The surface that this binder covers lies on an RNA pseudouridylate synthase from Bifidobacterium. It is built mostly from loops, with a few residues from strands, and it mixes prolines and aliphatic side chains with charged ones. The binder is a nanobody (VHH), a single antibody domain with three variable loops, CDR1 to CDR3.

Target sequence: MWYRQTALIRLREQYDDRNIVPAHRLDRPTAGIVVFVRDPASRGAYQMLFQNKLAVKTYECLAPIRPVKRPRTGTIEQLARPRPFPLLRRSHIIKTRGVLRAQEIPGTVNAQTRIELDGLHVGMSEQFDEPIGRFTLTPLTGKTHQLRVHMNSIGMPIIGDDFYPNITPRAYDDFSQPLQLVARTLRFTDPFTGELRVFTSRVPLA

Starting nanobody: QVQLVESGGGLVQAEGSLRLSCLVSGDVFSEAVLGWYRQAPGKQREFVARIDSNGITEYADSVRGRFTISKDNSKKTLYLQMGSLQPEDTAVYYCRLIDFESYWGQGTQVTVSS

Co-folded model of the target and the binder:
């Protein structure tokens, strides 16, 4: 919340433009790319681009490398057998008003995430004695908490996640464990020019 | 079915060296995360070293600079070269493979005498 408000205020001041608005949103703890729109006349076209899922996003996260947990609902499709990754996780995700966590329940698939293990992530051995992996996540849908829910459902919850697998109270001054999930790339065809636009975040993971 | 068989353990004097081997049966060796763990009497099993499919390695602080993990994909064998051994390195050493499943070897004893 604070980061997005601050970035919006800074952009409006930097460009002296009070018409700047975001074209899409990230989950509050997620770092990465946010597209802002300056021109009011183009605002709707860019916002519909994201609403209609015409933009392709990739994310990176840190999570423990474990045996793949068999989820209670939904499916896992190994895309390069016999290798466990990349895999495609499919499930039905709901978010109930007033309930902090999104939940997977039986139903028609409405959430799909491609999950790929890129390799070991070094530098966290002080905090973790299990292998920590760097994963590329490609959501094919945009359900609330989808990436966090899907990583948790295969037994590999994202490092720093305070909702999954369990809601964890945070100490008043505990800033030591941010969510290790970054919106890394954003790709779409510009709705006005037809040009392929590709953006890549430089935000590091821990 | 994946099986892991450690060998190369034994009794060695302090400051000595040993090389552990772990032969892996099955087709998953080259793509898996492979590692060595150890358990001293009365202690929990602890991480020693690991290597991924890209050759990226990670070591516990207690062994960094003294131990070297490596693998030979053609022989499906994981290695741990242990140098400058100390009595505190005395433990049963276990090979581990993480793929869709997790597999452990039966362990090989390393004893470092003073």
């Amino acid at each position: 919340m604070w980061y997005r408000q601050t970035a919006l205020i800074r952009l409006r001041e930097q460009y002296d433009d009070r018409n700047i608005v975001p074209a899409h949103r990230l989950d509050r703890p997620t770092a990465g790319i946010v597209v802002f729109v300056r021109d009011p006349a183009s605002r709707g076209a860019y916002q519909m681009l994201f609403q209609n899922k015409l933009a392709v996003k990739t994310y990176e996260c840190l999570a423990p490398i474990r045996p793949v947990k068999r989820p209670r609902t939904g499916t896992i499709e190994q895309l390069a057998r016999p290798r466990p990754f990349p895999l495609l996780r499919r499930s039905h995700i709901i978010k109930t008003r007033g309930v902090l966590r999104a939940q997977e329940i039986p139903g028609t698939v409405n959430a799909q995430t491609r999950i790929e293990l890129d390799g070991l992530h070094v530098g966290m051995s002080e905090q973790f004695d299990e292998p920590i992996g760097r994963f590329t996540l490609t959501p094919l849908t945009g359900k609330t908490h989808q990436l966090r829910v899907h990583m948790n459902s295969i037994g590999m919850p994202i490092i720093g996640d305070d909702f999954y697998p369990n809601i964890t109270p945070r100490a008043y001054d505990d800033f030591s464990q941010p969510l290790q999930l970054v919106a890394r790339t954003l790709r779409f065809t510009d709705p006005f020019t037809g040009e392929l636009r590709v953006f890549t975040s430089r935000v590091p993971l821990a | 079915q994946v099986q892991l068989v450690e060998s190369g353990g034994g009794l060695v004097q302090a400051e000595g060296s040993l090389r552990l081997s772990c032969l892996v049966s099955g087709d998953v060796f080259s793509e898996a995360v492979l590692g060595w763990y150890r358990q001293a009497p009365g202690k929990q099993r602890e991480f020693v070293a690991r290597i991924d499919s890209n050759g990226i390695t990670e070591y516990a602080d207690s062994v960094r600079g003294r131990f070297t993990i490596s693998k030979d994909n053609s022989k499906k064998t994981l290695y741990l070269q242990m140098g400058s051994l100390q009595p505190e390195d005395t433990a049963v050493y276990y090979c581990r493979l993480i793929d869709f499943e997790s597999y452990w070897g039966q362990g090989t004893q390393v004893t470092v005498s003073s």

All structures and effects described here are computed with a structural model, so they are plausible predictions that no measurement has checked. Residues are numbered sequentially along each chain, without an antibody numbering scheme.

At the start, the nanobody's CDR2 lies along the target stretch from D118 to P131. CDR3 covers the target loop around P67 and reaches Q78 and P84, while CDR1 meets the target's I65 and R83. Each step makes one edit to the template, meaning the best design so far, which is initially the starting nanobody.

We begin with D52L in CDR2, which is expected to reduce affinity greatly. In the template, D52 hydrogen bonds to the backbone of the target's L120 and also rests against that residue. Leucine has a similar branched shape but no polar atoms in its side chain, and the model finds no reliable placement for the variant. The likely cost is a backbone group left without its partner.

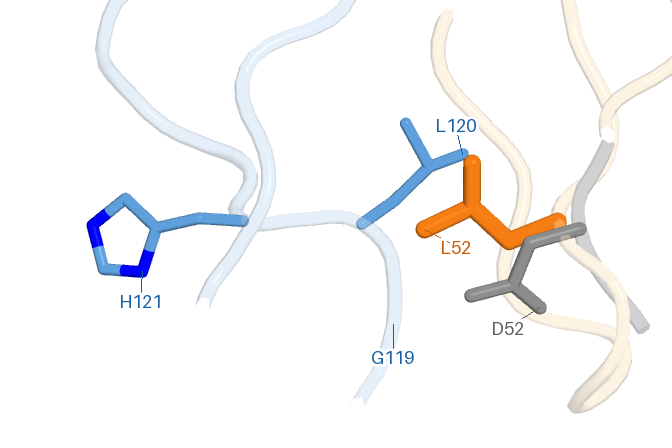
D52L laid onto the template's pose near G119, L120 and H121, with the old side chain gray, the new one orange and target residues blue. Each close-up shows one of several predicted models, with close polar atoms joined by dashes; the text follows the consensus of the predictions, so the two can differ.

With I56L, also in CDR2, the modelled interaction gets weaker. I56 only grazes the target's L120 and V122, and leucine keeps its size and hydrophobicity while moving the branch one carbon outward. Even so, the variant's position on the target is uncertain. Such light contacts do not explain the loss, though branching next to the backbone may help shape this part of the nanobody.

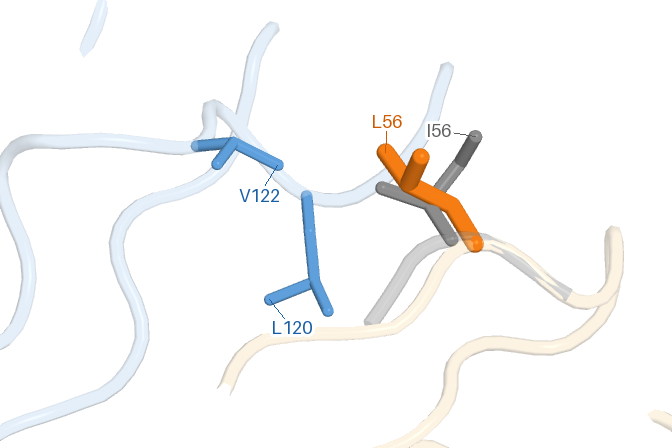
I56L beside the target's L120 and V122.

Removing the same side chain altogether, with I56G, is predicted to destabilize the complex severely. The light touch on the target's L120 and V122 is no longer possible, and no dependable binding arrangement emerges. Glycine also frees the backbone to adopt many more conformations. Together, the two edits suggest that I56 supports the shape of CDR2, a job that leucine does in part and glycine does poorly.

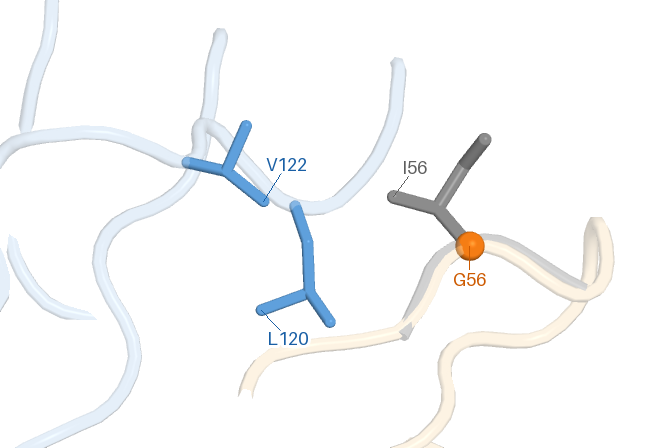
I56G superimposed on the template's pose, with target residues L120 and V122.

The next step, D52N, makes the modelled interaction much weaker. Asparagine is nearly the same size as aspartate and can still form hydrogen bonds, yet the model cannot place this variant with confidence, leaving the link to the target's L120 backbone in doubt. Since leucine and asparagine both fall short, the position probably needs the charged carboxylate, which is a particularly good acceptor for a backbone NH.

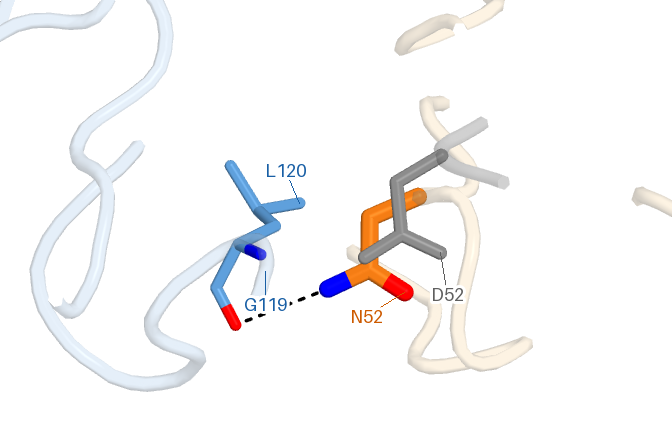
D52N next to G119 and L120 of the target.

In CDR3, I98E is expected to cut affinity sharply. The template's isoleucine sits against the target's R66 and P131. A glutamate might seem a natural partner for that arginine, but the variant has no settled pose in which to look for a salt bridge. Arginine also offers a hydrocarbon stem, and together with the proline ring it may form a patch where a carboxylate loses water and gains little in return.

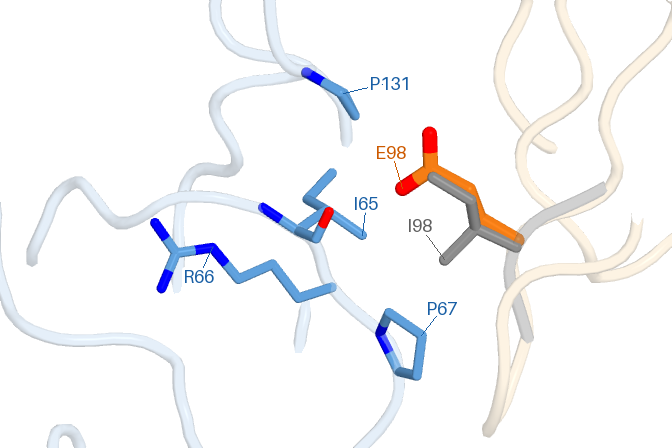
I98E overlaid on the template's pose among target residues I65, R66, P67 and P131.

A large destabilization is predicted for F100I, further along CDR3. F100 makes a backbone-to-backbone hydrogen bond with the target's V68, while its ring lies against V68, Q78 and P84. Isoleucine could in principle keep the backbone bond, but no trustworthy complex is obtained. Hydrophobicity alone seems insufficient here, perhaps because a short, branched side chain cannot span the surface that a flat ring covers.

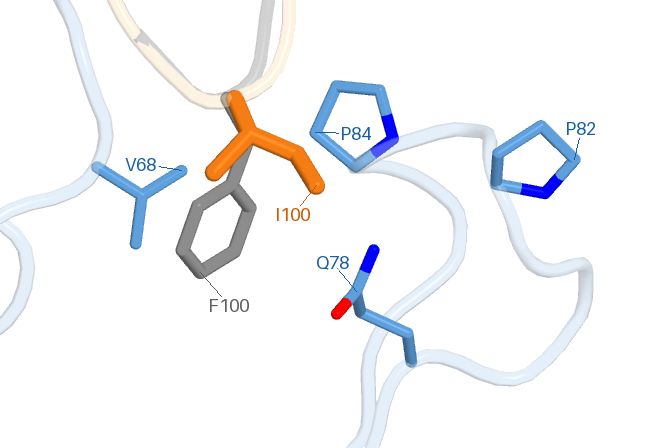
F100I placed on the template's pose, with the target's V68, Q78, P82 and P84.

Back in CDR2, the modelled interaction gets far weaker with I51S. I51 makes only glancing contact with the target's L120, too little to explain why the serine variant has no clear position on the target. In nanobodies this residue commonly points into the body of the domain, so a small polar replacement may loosen the support beneath CDR2.

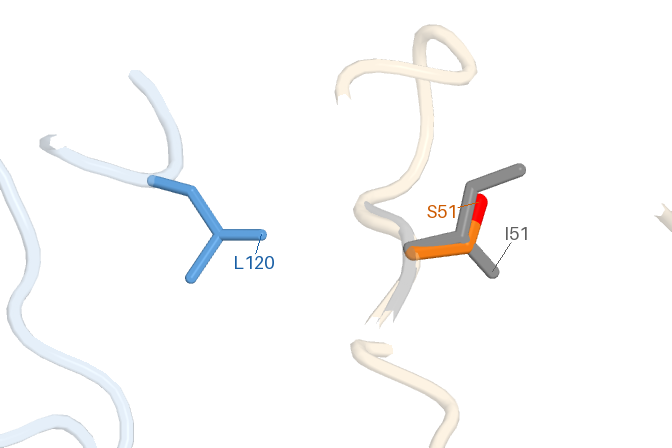
I51S on the template's pose, near the target's L120.

N54S, in the same loop, is expected to reduce affinity by a wide margin. The template's N54 hydrogen bonds to the backbone of the target's D118. Serine is also polar, but it is shorter, and the model gives no firm placement for it. Reach is a plausible explanation, since a backbone partner has little freedom to move toward a shorter side chain.

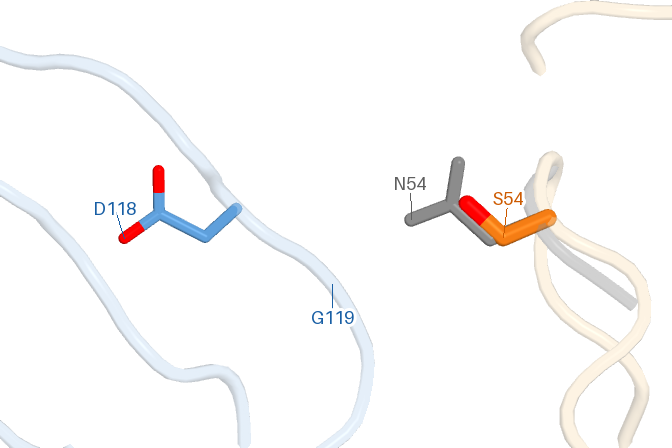
N54S laid over the template's pose, beside target residues D118 and G119.

The charge reversal E31K in CDR1 is predicted to destabilize the complex strongly. E31 lies against the target's R83 and forms a salt bridge with it, whereas the lysine variant cannot be reliably positioned. The edit both removes an attraction and brings a positive charge toward another positive charge. This step alone cannot tell us which of those changes matters more.

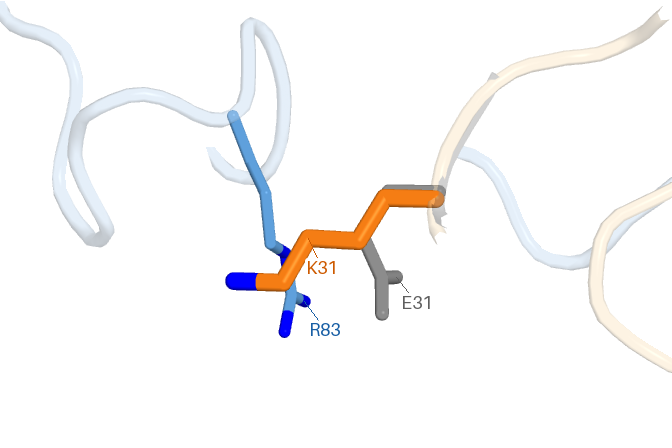
E31K superimposed on the template's pose, with the target's R83.

With E58T in CDR2, expected affinity falls steeply. E58 extends along the target's V122 and S125, and once threonine takes its place the binding arrangement becomes uncertain. Threonine is shorter, uncharged and branched close to the backbone, so it may be unable to carry a polar group out to this target loop as glutamate does.

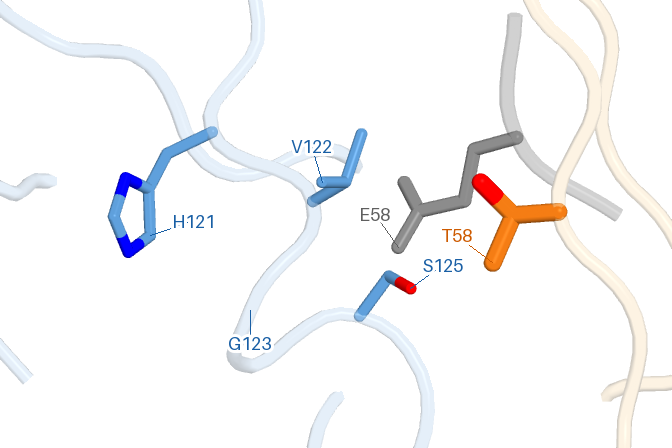
E58T with H121, V122, G123 and S125 of the target.

F100Y adds a hydroxyl to the CDR3 ring and is expected to enhance affinity. Like phenylalanine, the tyrosine lies against the target's V68, Q78 and P84 and keeps the backbone hydrogen bond to V68. Because the partners are unchanged, they do not explain the gain by themselves. One possibility is that the slightly longer aromatic side chain covers this partly polar patch more fully. Y100 is carried forward in the template.

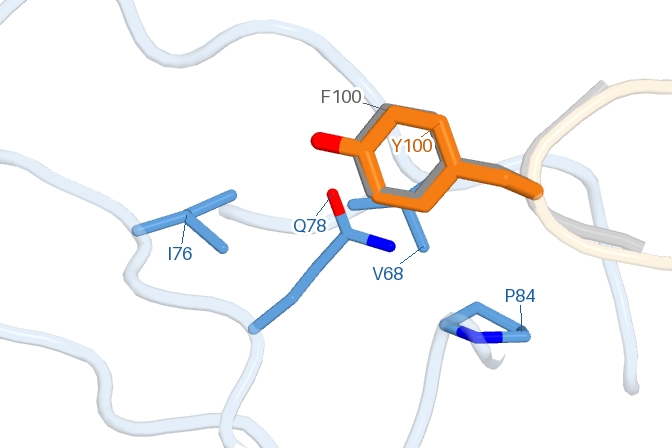
F100Y among target residues V68, I76, Q78 and P84.

On this new template, R50L in CDR2 makes the modelled interaction much weaker. R50 rests against the target's L120 and P131, both nonpolar, so leucine looks like a reasonable substitute. Yet the variant yields no convincing pose. The target's acidic D129 and E130 lie nearby, which suggests that arginine's length and positive tip matter along with its hydrocarbon stem. The template keeps R50.

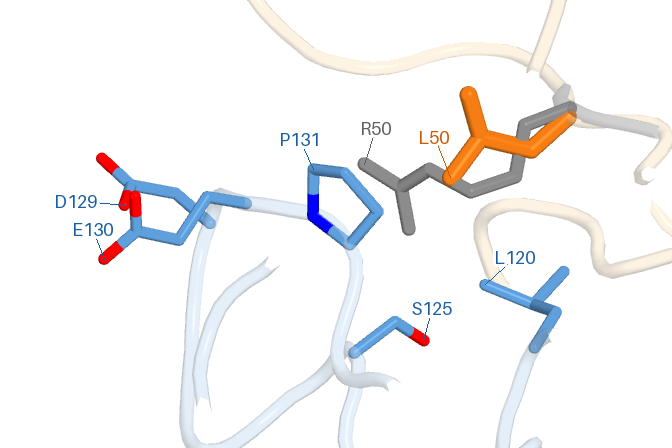
R50L overlaid on the template's pose, with the target's L120, S125, D129, E130 and P131.

E31I, in CDR1, is predicted to stabilize the complex. The salt bridge to the target's R83 disappears, but isoleucine still lies against R83 and now meets P82 as well. Elsewhere, the nanobody's R50 gains contact with the target's E130, and its I56 settles against L120. The salt bridge is thus dispensable, and nonpolar contact with the proline ring and arginine stem probably repays its loss. In this light, the trouble with lysine was more likely its positive charge. I31 joins Y100 in the template.

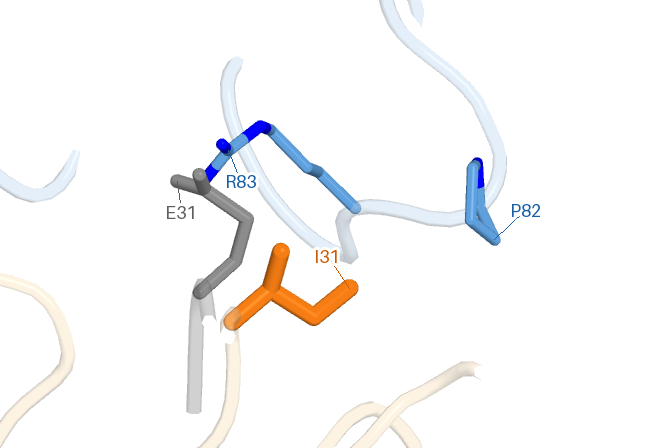
E31I beside P82 and R83 of the target.

R50K keeps the positive charge in CDR2 but is expected to reduce affinity greatly. In the current template, R50 touches the target's L120, E130 and P131 and hydrogen bonds to the backbone of D129. With lysine, the model does not arrive at a well-defined complex. Charge alone therefore seems insufficient. Arginine's flat guanidinium group reaches farther and offers hydrogen bonds in a geometry that lysine's amine cannot copy.

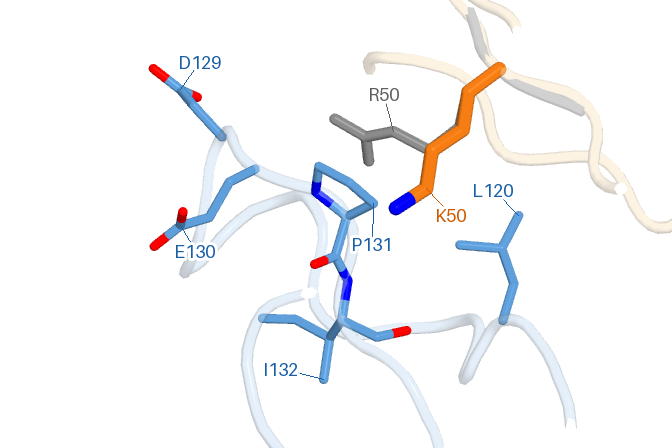
R50K on the template's pose, surrounded by target residues L120, D129, E130, P131 and I132.

The modelled interaction gets stronger with Y100W in CDR3. Tryptophan retains the backbone hydrogen bond to the target's V68 and lies against V68, Q78 and P84, just as tyrosine does, so no new partner accounts for the improvement. The series is informative, though: isoleucine fares poorly, and the predictions improve from phenylalanine to tyrosine to tryptophan. A broader aromatic face probably covers the same patch better, and tyrosine's hydroxyl is not required. The template now carries E31I/F100W relative to the start.

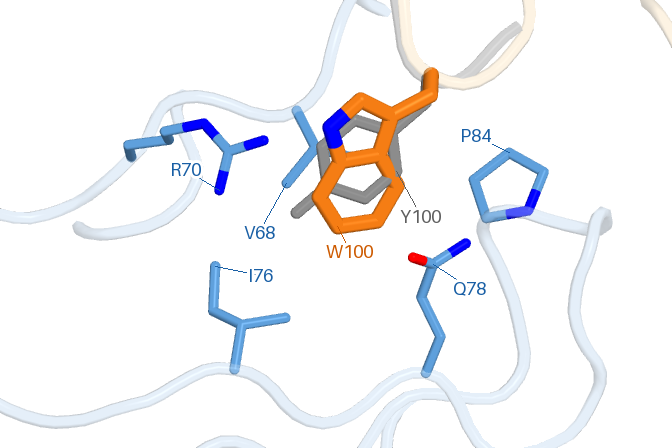
Y100W with the target's V68, R70, I76, Q78 and P84.

Repeated on this template, R50L is again predicted to destabilize the complex severely. This time there is a pose to inspect. Leucine keeps contact with the target's L120 and P131, but loses E130 and the hydrogen bond to the D129 backbone.

The changes also spread across the interface. The nanobody's F47 gains contact with the target's E126, and its E58 forms hydrogen bonds to S125 and the backbone of M124. Meanwhile, the nanobody's V33 and D61 part from the target's P131 and E126 respectively, and W100 loses its backbone bond to the target's V68. R50 may therefore help set how the whole nanobody sits, and the new contacts do not compensate for its removal.

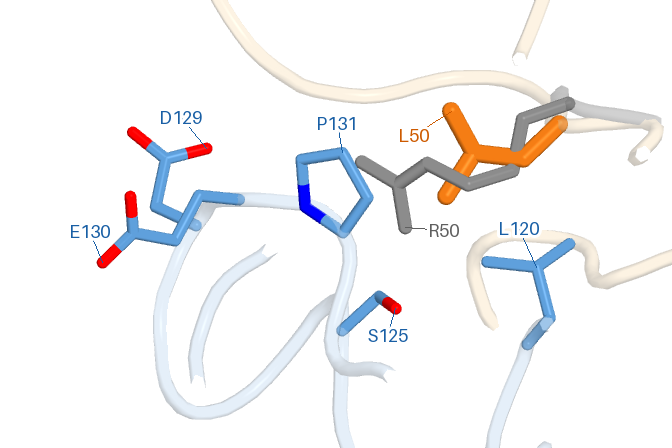
R50L near target residues L120, S125, D129, E130 and P131.

A large drop in affinity is expected from E58I in CDR2. In this template, E58 lies along the target's V122 and S125 and also hydrogen bonds to the backbone of G123. Isoleucine could suit the valine, but its side chain cannot make that bond, and the variant's placement is unresolved. Threonine and isoleucine are both shorter than glutamate, branched and uncharged, so their results point to a need for reach with a polar, perhaps acidic, tip.

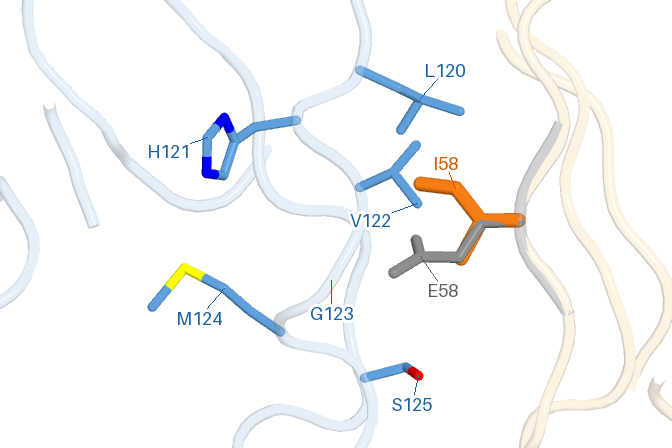
E58I laid onto the template's pose, along the target stretch from L120 to S125.

When R50K is made with W100 in place, the modelled interaction again gets far weaker. Arginine's contacts with the target's L120, E130 and P131, and its bond to the D129 backbone, give way to a complex that the model cannot define. The larger ring in CDR3 does not rescue lysine, which supports the inference that this site depends on arginine's particular shape and hydrogen bonding.

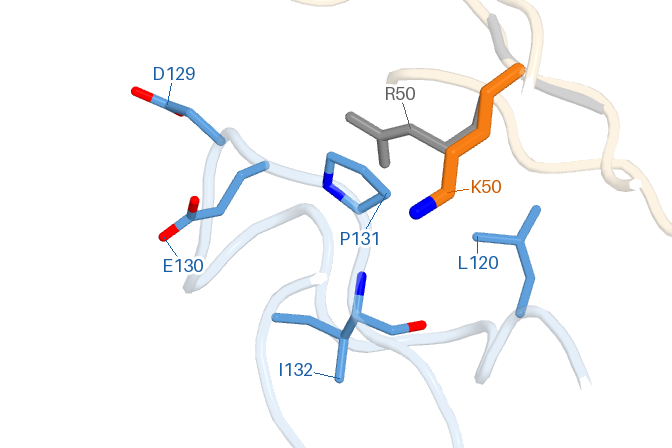
R50K superimposed on the template's pose, with L120, D129, E130, P131 and I132 of the target.

The best design overall is E31I/F100W, reached by way of tyrosine at position 100. Its interface is modelled with confidence, and the two edits together are expected to enhance affinity greatly over the starting nanobody.

Final nanobody: QVQLVESGGGLVQAEGSLRLSCLVSGDVFSIAVLGWYRQAPGKQREFVARIDSNGITEYADSVRGRFTISKDNSKKTLYLQMGSLQPEDTAVYYCRLIDWESYWGQGTQVTVSS

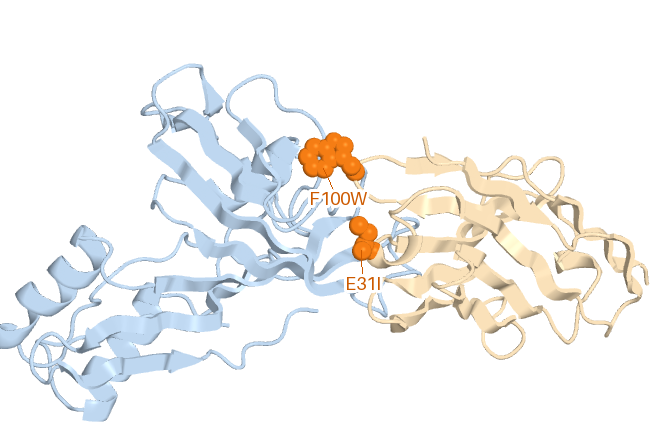
The whole final complex, with the target pale blue, the nanobody pale orange and the changed side chains I31 and W100 as orange spheres.

For this target, the predictions favor a binder that combines precise polar contacts in CDR2 with nonpolar coverage from the other loops. In CDR2, they favor R50, D52, N54 and E58, which hydrogen bond to the target backbone at D129, L120, D118 and G123 respectively. Nonpolar replacements at 50, 52 and 58 are best avoided, as are the seemingly mild R50K, D52N, N54S and E58T. The nanobody's I51 and I56 are also worth keeping, possibly because they support the loop.

Outside CDR2, the predictions favor a large aromatic side chain at position 100 against the target's V68, Q78 and P84, with tryptophan the best of those tried and isoleucine the poorest. At position 98 they prefer isoleucine to glutamate, despite the target's neighboring R66. At position 31 they prefer isoleucine against the target's P82 and R83, even over a salt bridge, and they disfavor a positively charged lysine.